# Side-chain recognition between a minibinder and a RelE/ParE family toxin

An arginine stands where a strand of the target gives way to a helix, offering a partner both a positive charge and a long aliphatic stem. Beside it run an exposed strand edge and a set of acidic side chains, and beyond them lies a helical face rich in leucine. The target is a RelE/ParE family toxin from a type II toxin-antitoxin system of Chloroflexota, and its partner is a 93-residue minibinder.

Target sequence: MPTYEVLLRRRAEKQLDRVPYADHLRIVQALLALQDEPRPAGCRKLFDAIYRIRVGAYRIVYKVDDEKKQVVVGKIARRREDTYKGIGGLFQ

Starting binder: NLFRRLAEAFERFIDKNLDPEDREEARRELERLKKMFQAYAERQEEFDEEEEEEEEEGGGRRGLRYYYYAFILEMKRVLIRIRRRRRERRRRQ

Folding the sequences together gives this model.
């Protein structure tokens, strides 16, 4: 049984639906890995409990709630399309 | 229900393609994964409702694509693992 559950905010769901098939599968694999280790090697803490991982050209921004054992994915975007402006609003 | 239909397809694959001694393990893992991803999808729907209000009766099942692919991917990993162990057993004999 996984330690954490992964939930996607509405924005992140829509972003994932637009990702090409091959990249979509890689992102799904990365999200599944967060269930067992929410802070994998290579992750970067942005602030508070918000982290970023890279999957190919994509970056996944997520928040970790260790009390609820939840990972909430707020953004899935290509590096070129992504900025870290307004990250706090992704989880409100 | 899409998870049920996918599970039925995997059951047919198991029955046709695995040796009898591997089928029980594959069926147990399939049932476990089906239940697990059904539960994840239900929690995601609850989370979506908290984040957005639905104006009328529930409509599309937009959020299910992630869990659909995840279920397929995890079940494929199980089948690959079972095949690898069978090859290793044959080499040791």
């Amino acid at each position: 049984m996984p330690t954490y559950e992964v939930l996607l905010r509405r924005r992140a769901e829509k972003q994932l639906d637009r990702v090409p098939y091959a990249d979509h599968l890689r992102i799904v694999q990365a999200l599944l890995a967060l269930q067992d280790e929410p802070r994998p090697a290579g992750c970067r803490k942005l602030f508070d409990a918000i982290y970023r991982i890279r999957v190919g050209a994509y970056r996944i921004v997520y928040k970790v709630d260790d009390e609820k054992k939840q990972v909430v994915v707020g953004k899935i975007a290509r590096r070129r399309e992504d900025t870290y402006k307004g990250i706090g609003g992704l989880f409100q | 229900n899409l998870f049920r239909r996918l599970a039925e397809a995997f059951e047919r694959f198991i029955d046709k393609n695995l040796d009898p001694e591997d089928r029980e393990e594959a069926r147990r893992e399939l049932e476990r994964l089906k239940k697990m991803f059904q539960a994840y999808a239900e929690r995601q729907e609850e989370f979506d409702e908290e984040e957005e209000e639905e104006e009328e009766e529930g409509g599309g099942r937009r959020g299910l694509r992630y869990y659909y692919y995840a279920f397929i991917l995890e079940m494929k990993r199980v089948l690959i693992r079972i095949r690898r162990r069978r090859r290793e057993r044959r080499r040791r004999q």

The arginine is target R10. Binder helix 2 follows the target strand from E5 to L8 and brings acidic residues up to target R9 and R10. A loop then leads into binder helix 3, whose Y66, Y69, A70 and L73 cover the target helix around L25, V28 and L32.

All structures here are computed, and every outcome comes from a model's scoring of the interface, not from measurement. Each candidate is made from and compared with the current lead, which at first is the starting binder.

## 1. F47L

F47L, in binder helix 2, is predicted to impair binding. The phenylalanine ring rests against target L7, L8, R9 and V72, whereas the leucine variant cannot be placed reliably on the target. A broad aromatic ring probably covers this patch better than a smaller, branched side chain.

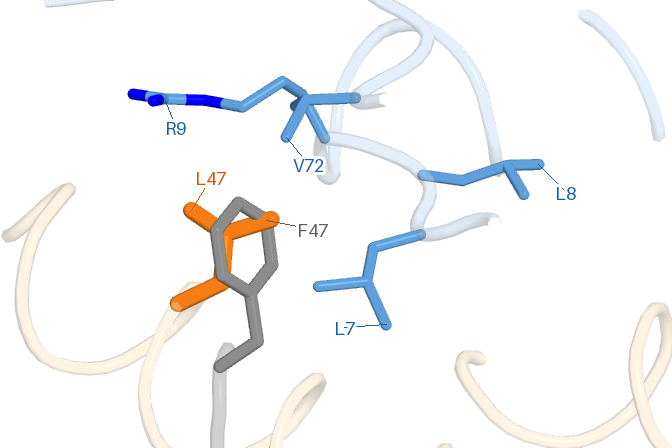
F47L beside target L7, L8, R9 and V72, with the old side chain in gray, the new one in orange and target residues in blue. Each close-up shows one of several predicted models, with close polar atoms joined by dashes; only those that persist from model to model count as bonds in the text.

## 2. R43Q

With R43Q, a turn earlier in the same helix, predicted binding is weaker. The arginine forms a salt bridge with target E5, which neutral glutamine cannot reproduce. The candidate's binding mode is uncertain, so blaming the lost charge is an inference.

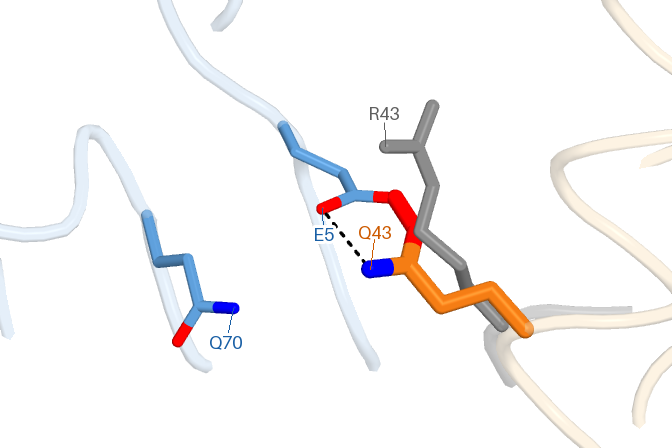
R43Q with target E5 and Q70.

## 3. R62Q

The loop substitution R62Q leaves predicted binding essentially unchanged. The arginine lies against target R10 despite their like charges, while glutamine only grazes target E13 and D17. Relief of repulsion may offset the lost contact, and the current lead keeps R62.

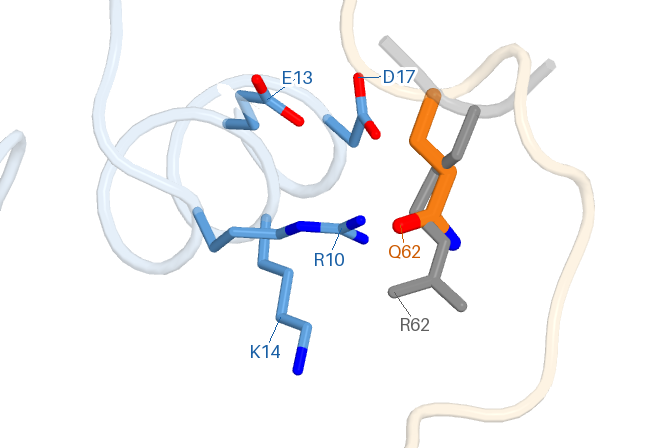
R62Q near target R10, E13, K14 and D17.

## 4. Q44H

Q44H, in helix 2, underperforms in silico. The glutamine lies along target L7 and L8 and hydrogen-bonds to both the L8 backbone and target E13. No dependable pose emerges with histidine, whose rigid ring may be unable to match the geometry of the flexible amide.

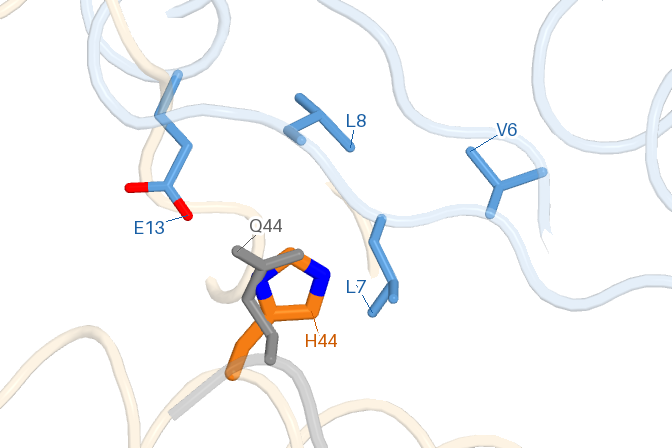
Q44H laid onto the earlier design's pose, with target V6, L7, L8 and E13.

## 5. R65L

R65L, at the start of helix 3, is inferior by the score. The arginine makes only glancing contact with target D17, and the model cannot settle on a placement for the variant. So light a contact explains little, although a positive charge may be useful near this acidic residue.

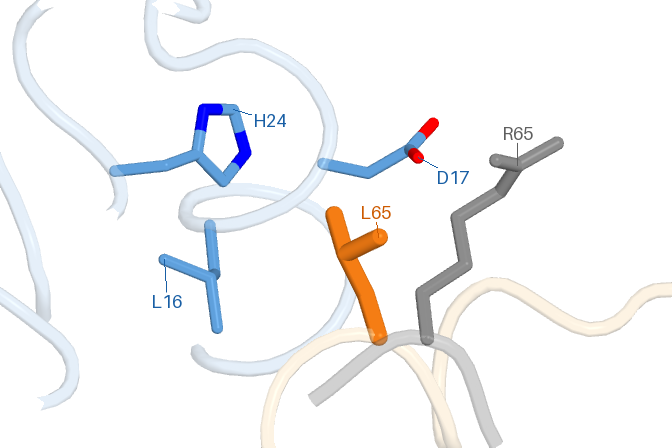
R65L among target L16, D17 and H24.

## 6. G63S

G63S, in the loop just before helix 3, is predicted to improve binding greatly. Where glycine merely brushes target E13, serine hydrogen-bonds to E13 through its backbone and also bonds to target D17. Other binder residues gain contacts too: D48 forms a salt bridge with target R10, the G60 backbone bonds to that arginine, and R62 bonds to the backbone of target L8.

Serine adds a hydroxyl and has less backbone freedom than glycine, so it plausibly settles the loop into a shape that suits these polar groups. This candidate becomes the current lead.

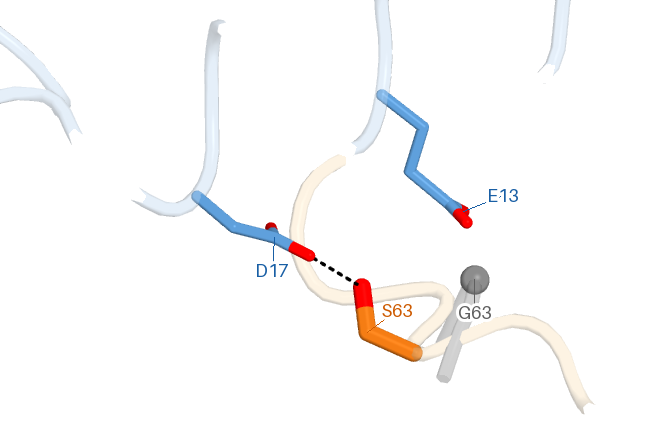
G63S with target E13 and D17.

## 7. E53D

E53D, also in the loop, is predicted to be tolerated, with no clear gain. The glutamate has no persistent partner in the current lead, and the shorter aspartate only skims target R9. The charge is preserved and little else changes, so the substitution is not carried forward.

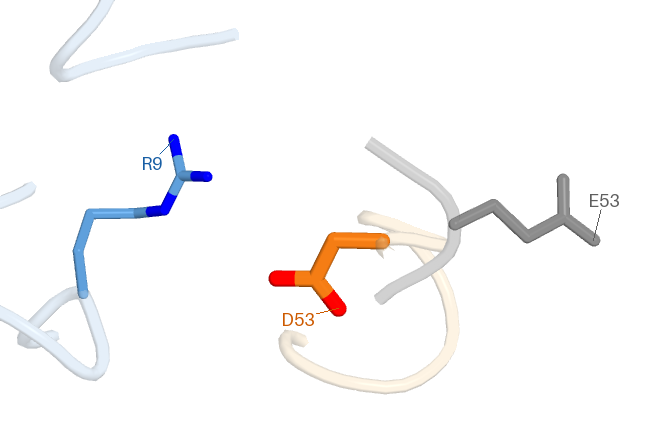
E53D beside target R9.

## 8. E52G

E52G, just past the end of helix 2, outperforms the current lead in silico. The glutamate's salt bridge with target R10 disappears, and glycine makes no lasting contact of its own. Neighboring binder E53, however, now lies against target R9 and R10 and hydrogen-bonds to the R10 backbone.

Glycine may let the chain turn out of the helix in a way that presents E53 to the target. The candidate becomes the current lead, carrying both G63S and E52G.

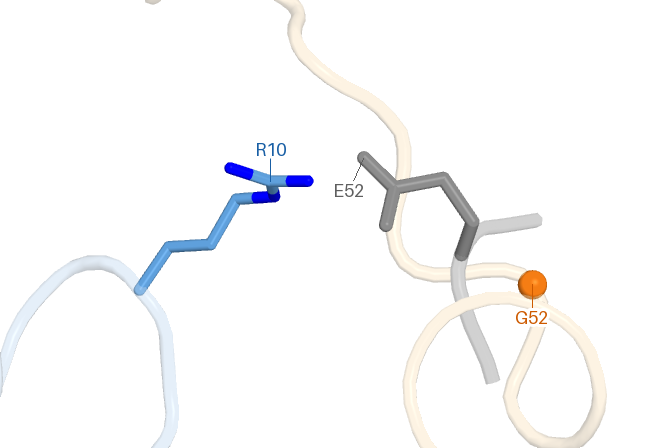
E52G beside target R10.

## 9. E51L

Predicted binding is much weaker with E51L, at the end of helix 2. The glutamate only just reaches target R9 in the current lead, and leucine makes fuller contact with it. Elsewhere, binder R65 gains contact with target D17, but the backbone of binder L64 loses its hydrogen bond to target E13. Removing a negative charge beside the target's arginines, together with a shift in the loop, may outweigh the added nonpolar contact.

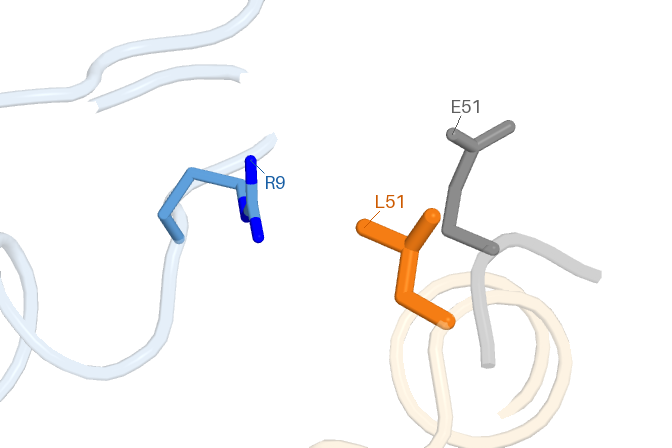
E51L next to target R9.

## 10. F47L

F47L, now made alongside G63S and E52G, is predicted to be severely damaging. Leucine touches target L7 and V72, just as phenylalanine does here. Binder M36, Y40 and E51 gain contacts with target P2, E5 and R9, respectively, while binder F37 parts from target L32. Leucine thus scores poorly in both backgrounds, suggesting that the ring's size and shape help seat helix 2.

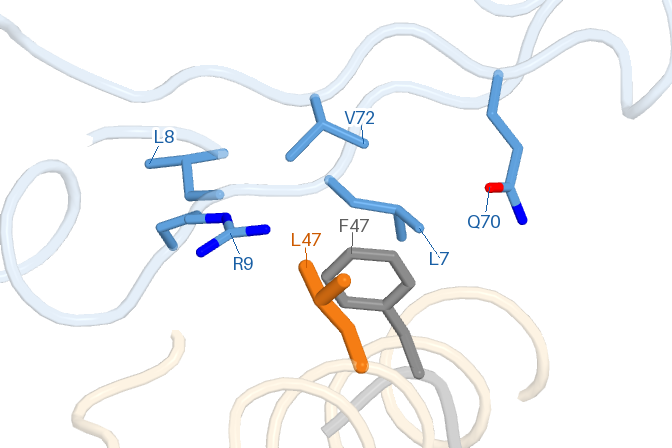
F47L with target L7, L8, R9, Q70 and V72.

## 11. D48L

The helix 2 substitution D48L is predicted to impair binding. It exchanges a salt bridge with target R10 for nonpolar contact with target R9 and R10. Nearby interactions rearrange: binder Q44 gains a hydrogen bond to target E13, while binder R62 loses its bond to the target L8 backbone. As at binder position 51, the arginines appear better served by a carboxylate than by leucine.

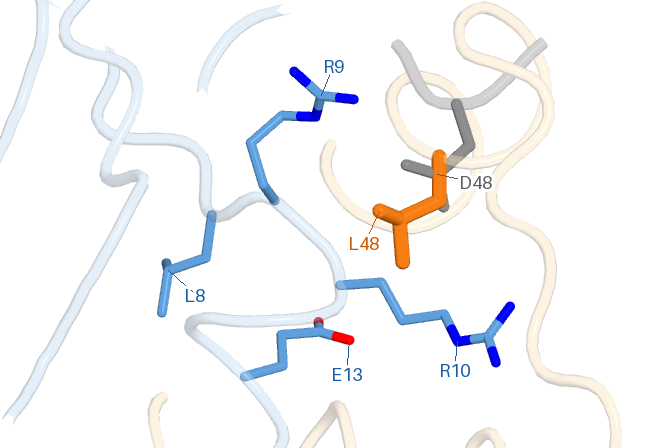
D48L near target L8, R9, R10 and E13.

## 12. A70L

A70L, in helix 3, is far inferior by the score. Alanine sits against target L32. Leucine reaches target V28 as well, but binder F37 loses its own contact with L32. Although the surface is hydrophobic, the space is probably too tight for a larger side chain to enter without displacing its neighbors.

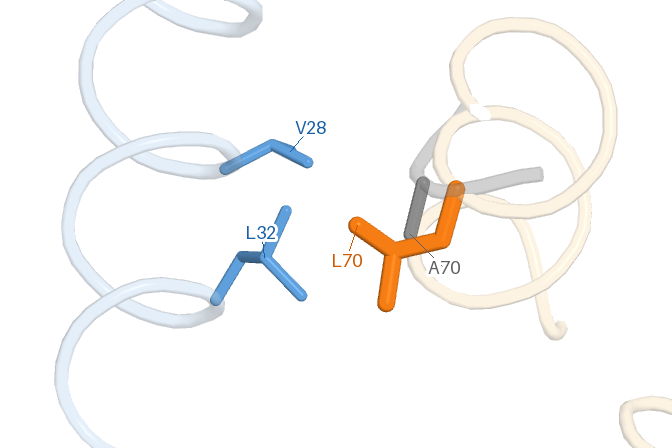
A70L with target V28 and L32.

## 13. R43Y

R43Y underperforms in silico by a wide margin. In the current lead, the arginine lies against target E5 and pairs with its charge, and the tyrosine variant yields no trustworthy complex. Glutamine and tyrosine can both donate hydrogen bonds, so their poor showing points to the positive charge as the likely requirement.

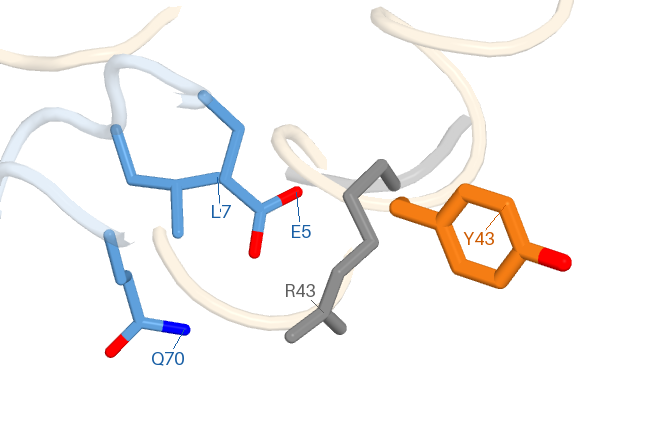
R43Y laid onto the earlier design's pose, with target E5, L7 and Q70.

## 14. A70N

With A70N, predicted binding is much weaker. Alanine's methyl group meets target L32, whereas the asparagine variant has no well-defined position on the target. Both replacements at this site are larger than alanine, which is consistent with crowding. Asparagine may also pay for placing an amide among nonpolar side chains.

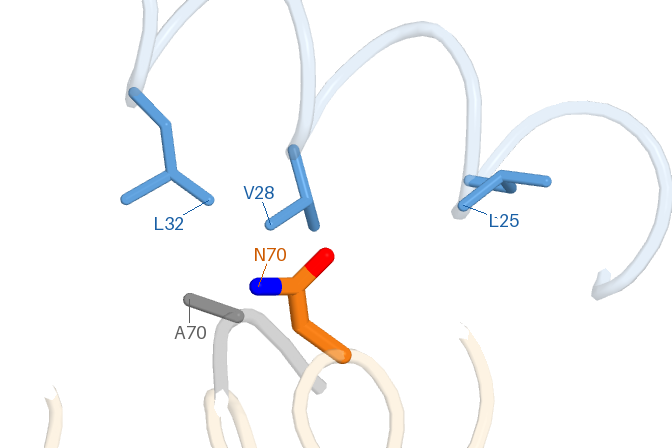
A70N among target L25, V28 and L32.

## 15. R65M

R65M is predicted to impair binding sharply. The arginine now hydrogen-bonds to the backbone of target D17, and with methionine the arrangement of the complex is uncertain. Methionine keeps much of the length but, like leucine before it, offers neither a charge nor a side-chain donor. The guanidinium group therefore seems to be what counts.

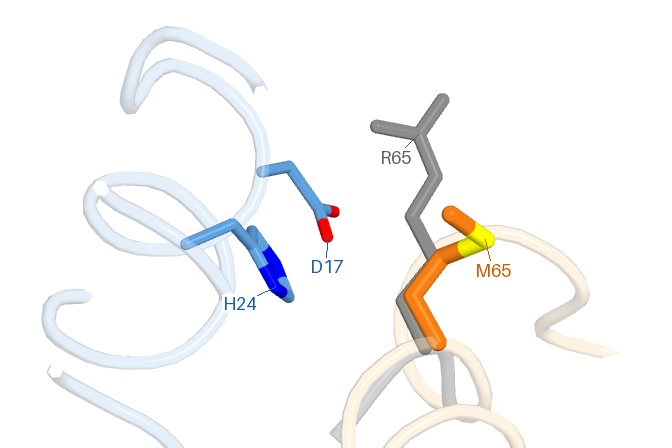
R65M with target D17 and H24.

## 16. E57V

The loop substitution E57V is neutral by the score and is not retained. Glutamate makes only marginal contact with target K14, and valine finds no regular partner. This position appears to lie outside the working interface.

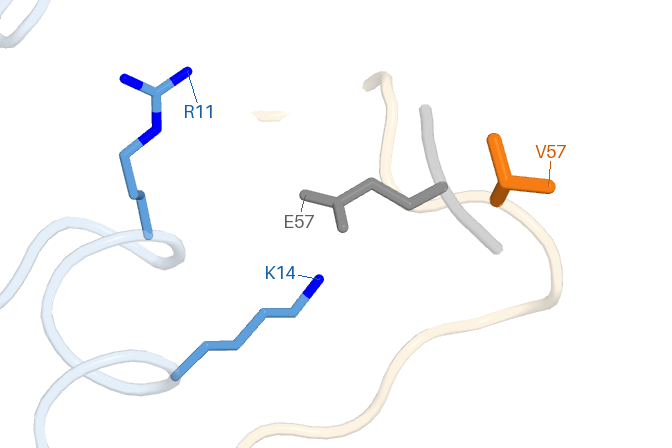
E57V near target R11 and K14.

## 17. E55A

E55A, in the same loop, performs on a par with the current lead in silico and is not adopted. The glutamate forms a salt bridge with target R10, while alanine makes no sustained contact. The bridge may be dispensable because it is exposed to solvent and binder D48 already pairs with the same arginine.

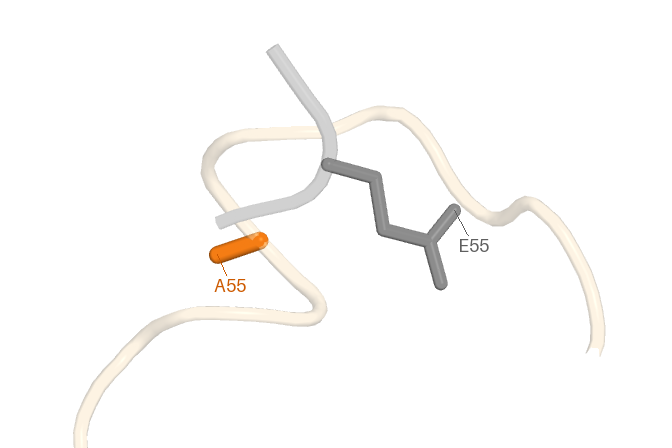
E55A, with the old binder laid onto the new pose and no target residue close enough to be drawn.

## The resulting design

The best design overall is candidate 8, which carries E52G and G63S. Its predicted binding is much stronger than that of the starting binder, and its interface is modelled with confidence.

Final binder: NLFRRLAEAFERFIDKNLDPEDREEARRELERLKKMFQAYAERQEEFDEEEGEEEEEGGGRRSLRYYYYAFILEMKRVLIRIRRRRRERRRRQ

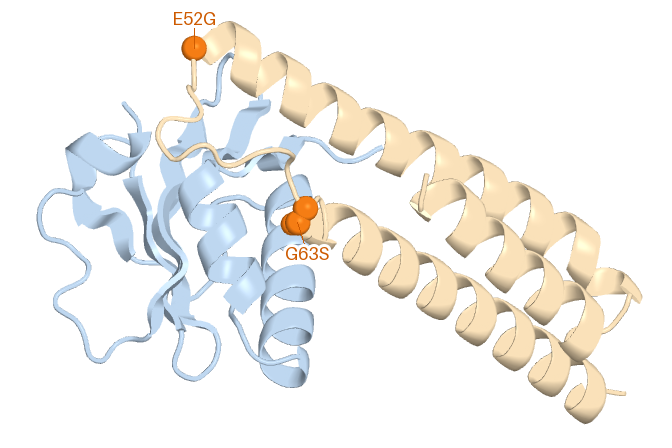
The whole final complex, with the target in pale blue, the binder in pale orange and the substitutions E52G and G63S as orange spheres.

## What this target wants from a binder

Along the target strand, the predictions favor a positive charge at binder position 43 for target E5, a glutamine at 44 for the target L8 backbone, and an aromatic ring at 47 over target L7 and V72. Near target R9 and R10, they favor acidic side chains at binder positions 48 and 51.

In the binder loop, they favor glycine at 52, which appears to let E53 engage those arginines, and serine at 63, facing target E13 and D17. Binder positions 55 and 57 tolerate the substitutions tried. In helix 3, the preference is for arginine at 65, near target D17, and a small alanine at 70, against target L32. Binder Y66, Y69 and L73 cover the target's hydrophobic face and Y67 bonds to the target V6 backbone, although no candidate tests these residues.

The predictions argue against adding bulk at binder position 70, trading the ring at 47 for leucine or the amide at 44 for histidine, and removing the charges at 43, 48, 51 or 65. At positions 48, 51 and 70, leucine adds nonpolar contact and still weakens predicted binding, so a substitution is best judged by what it does to the whole interface.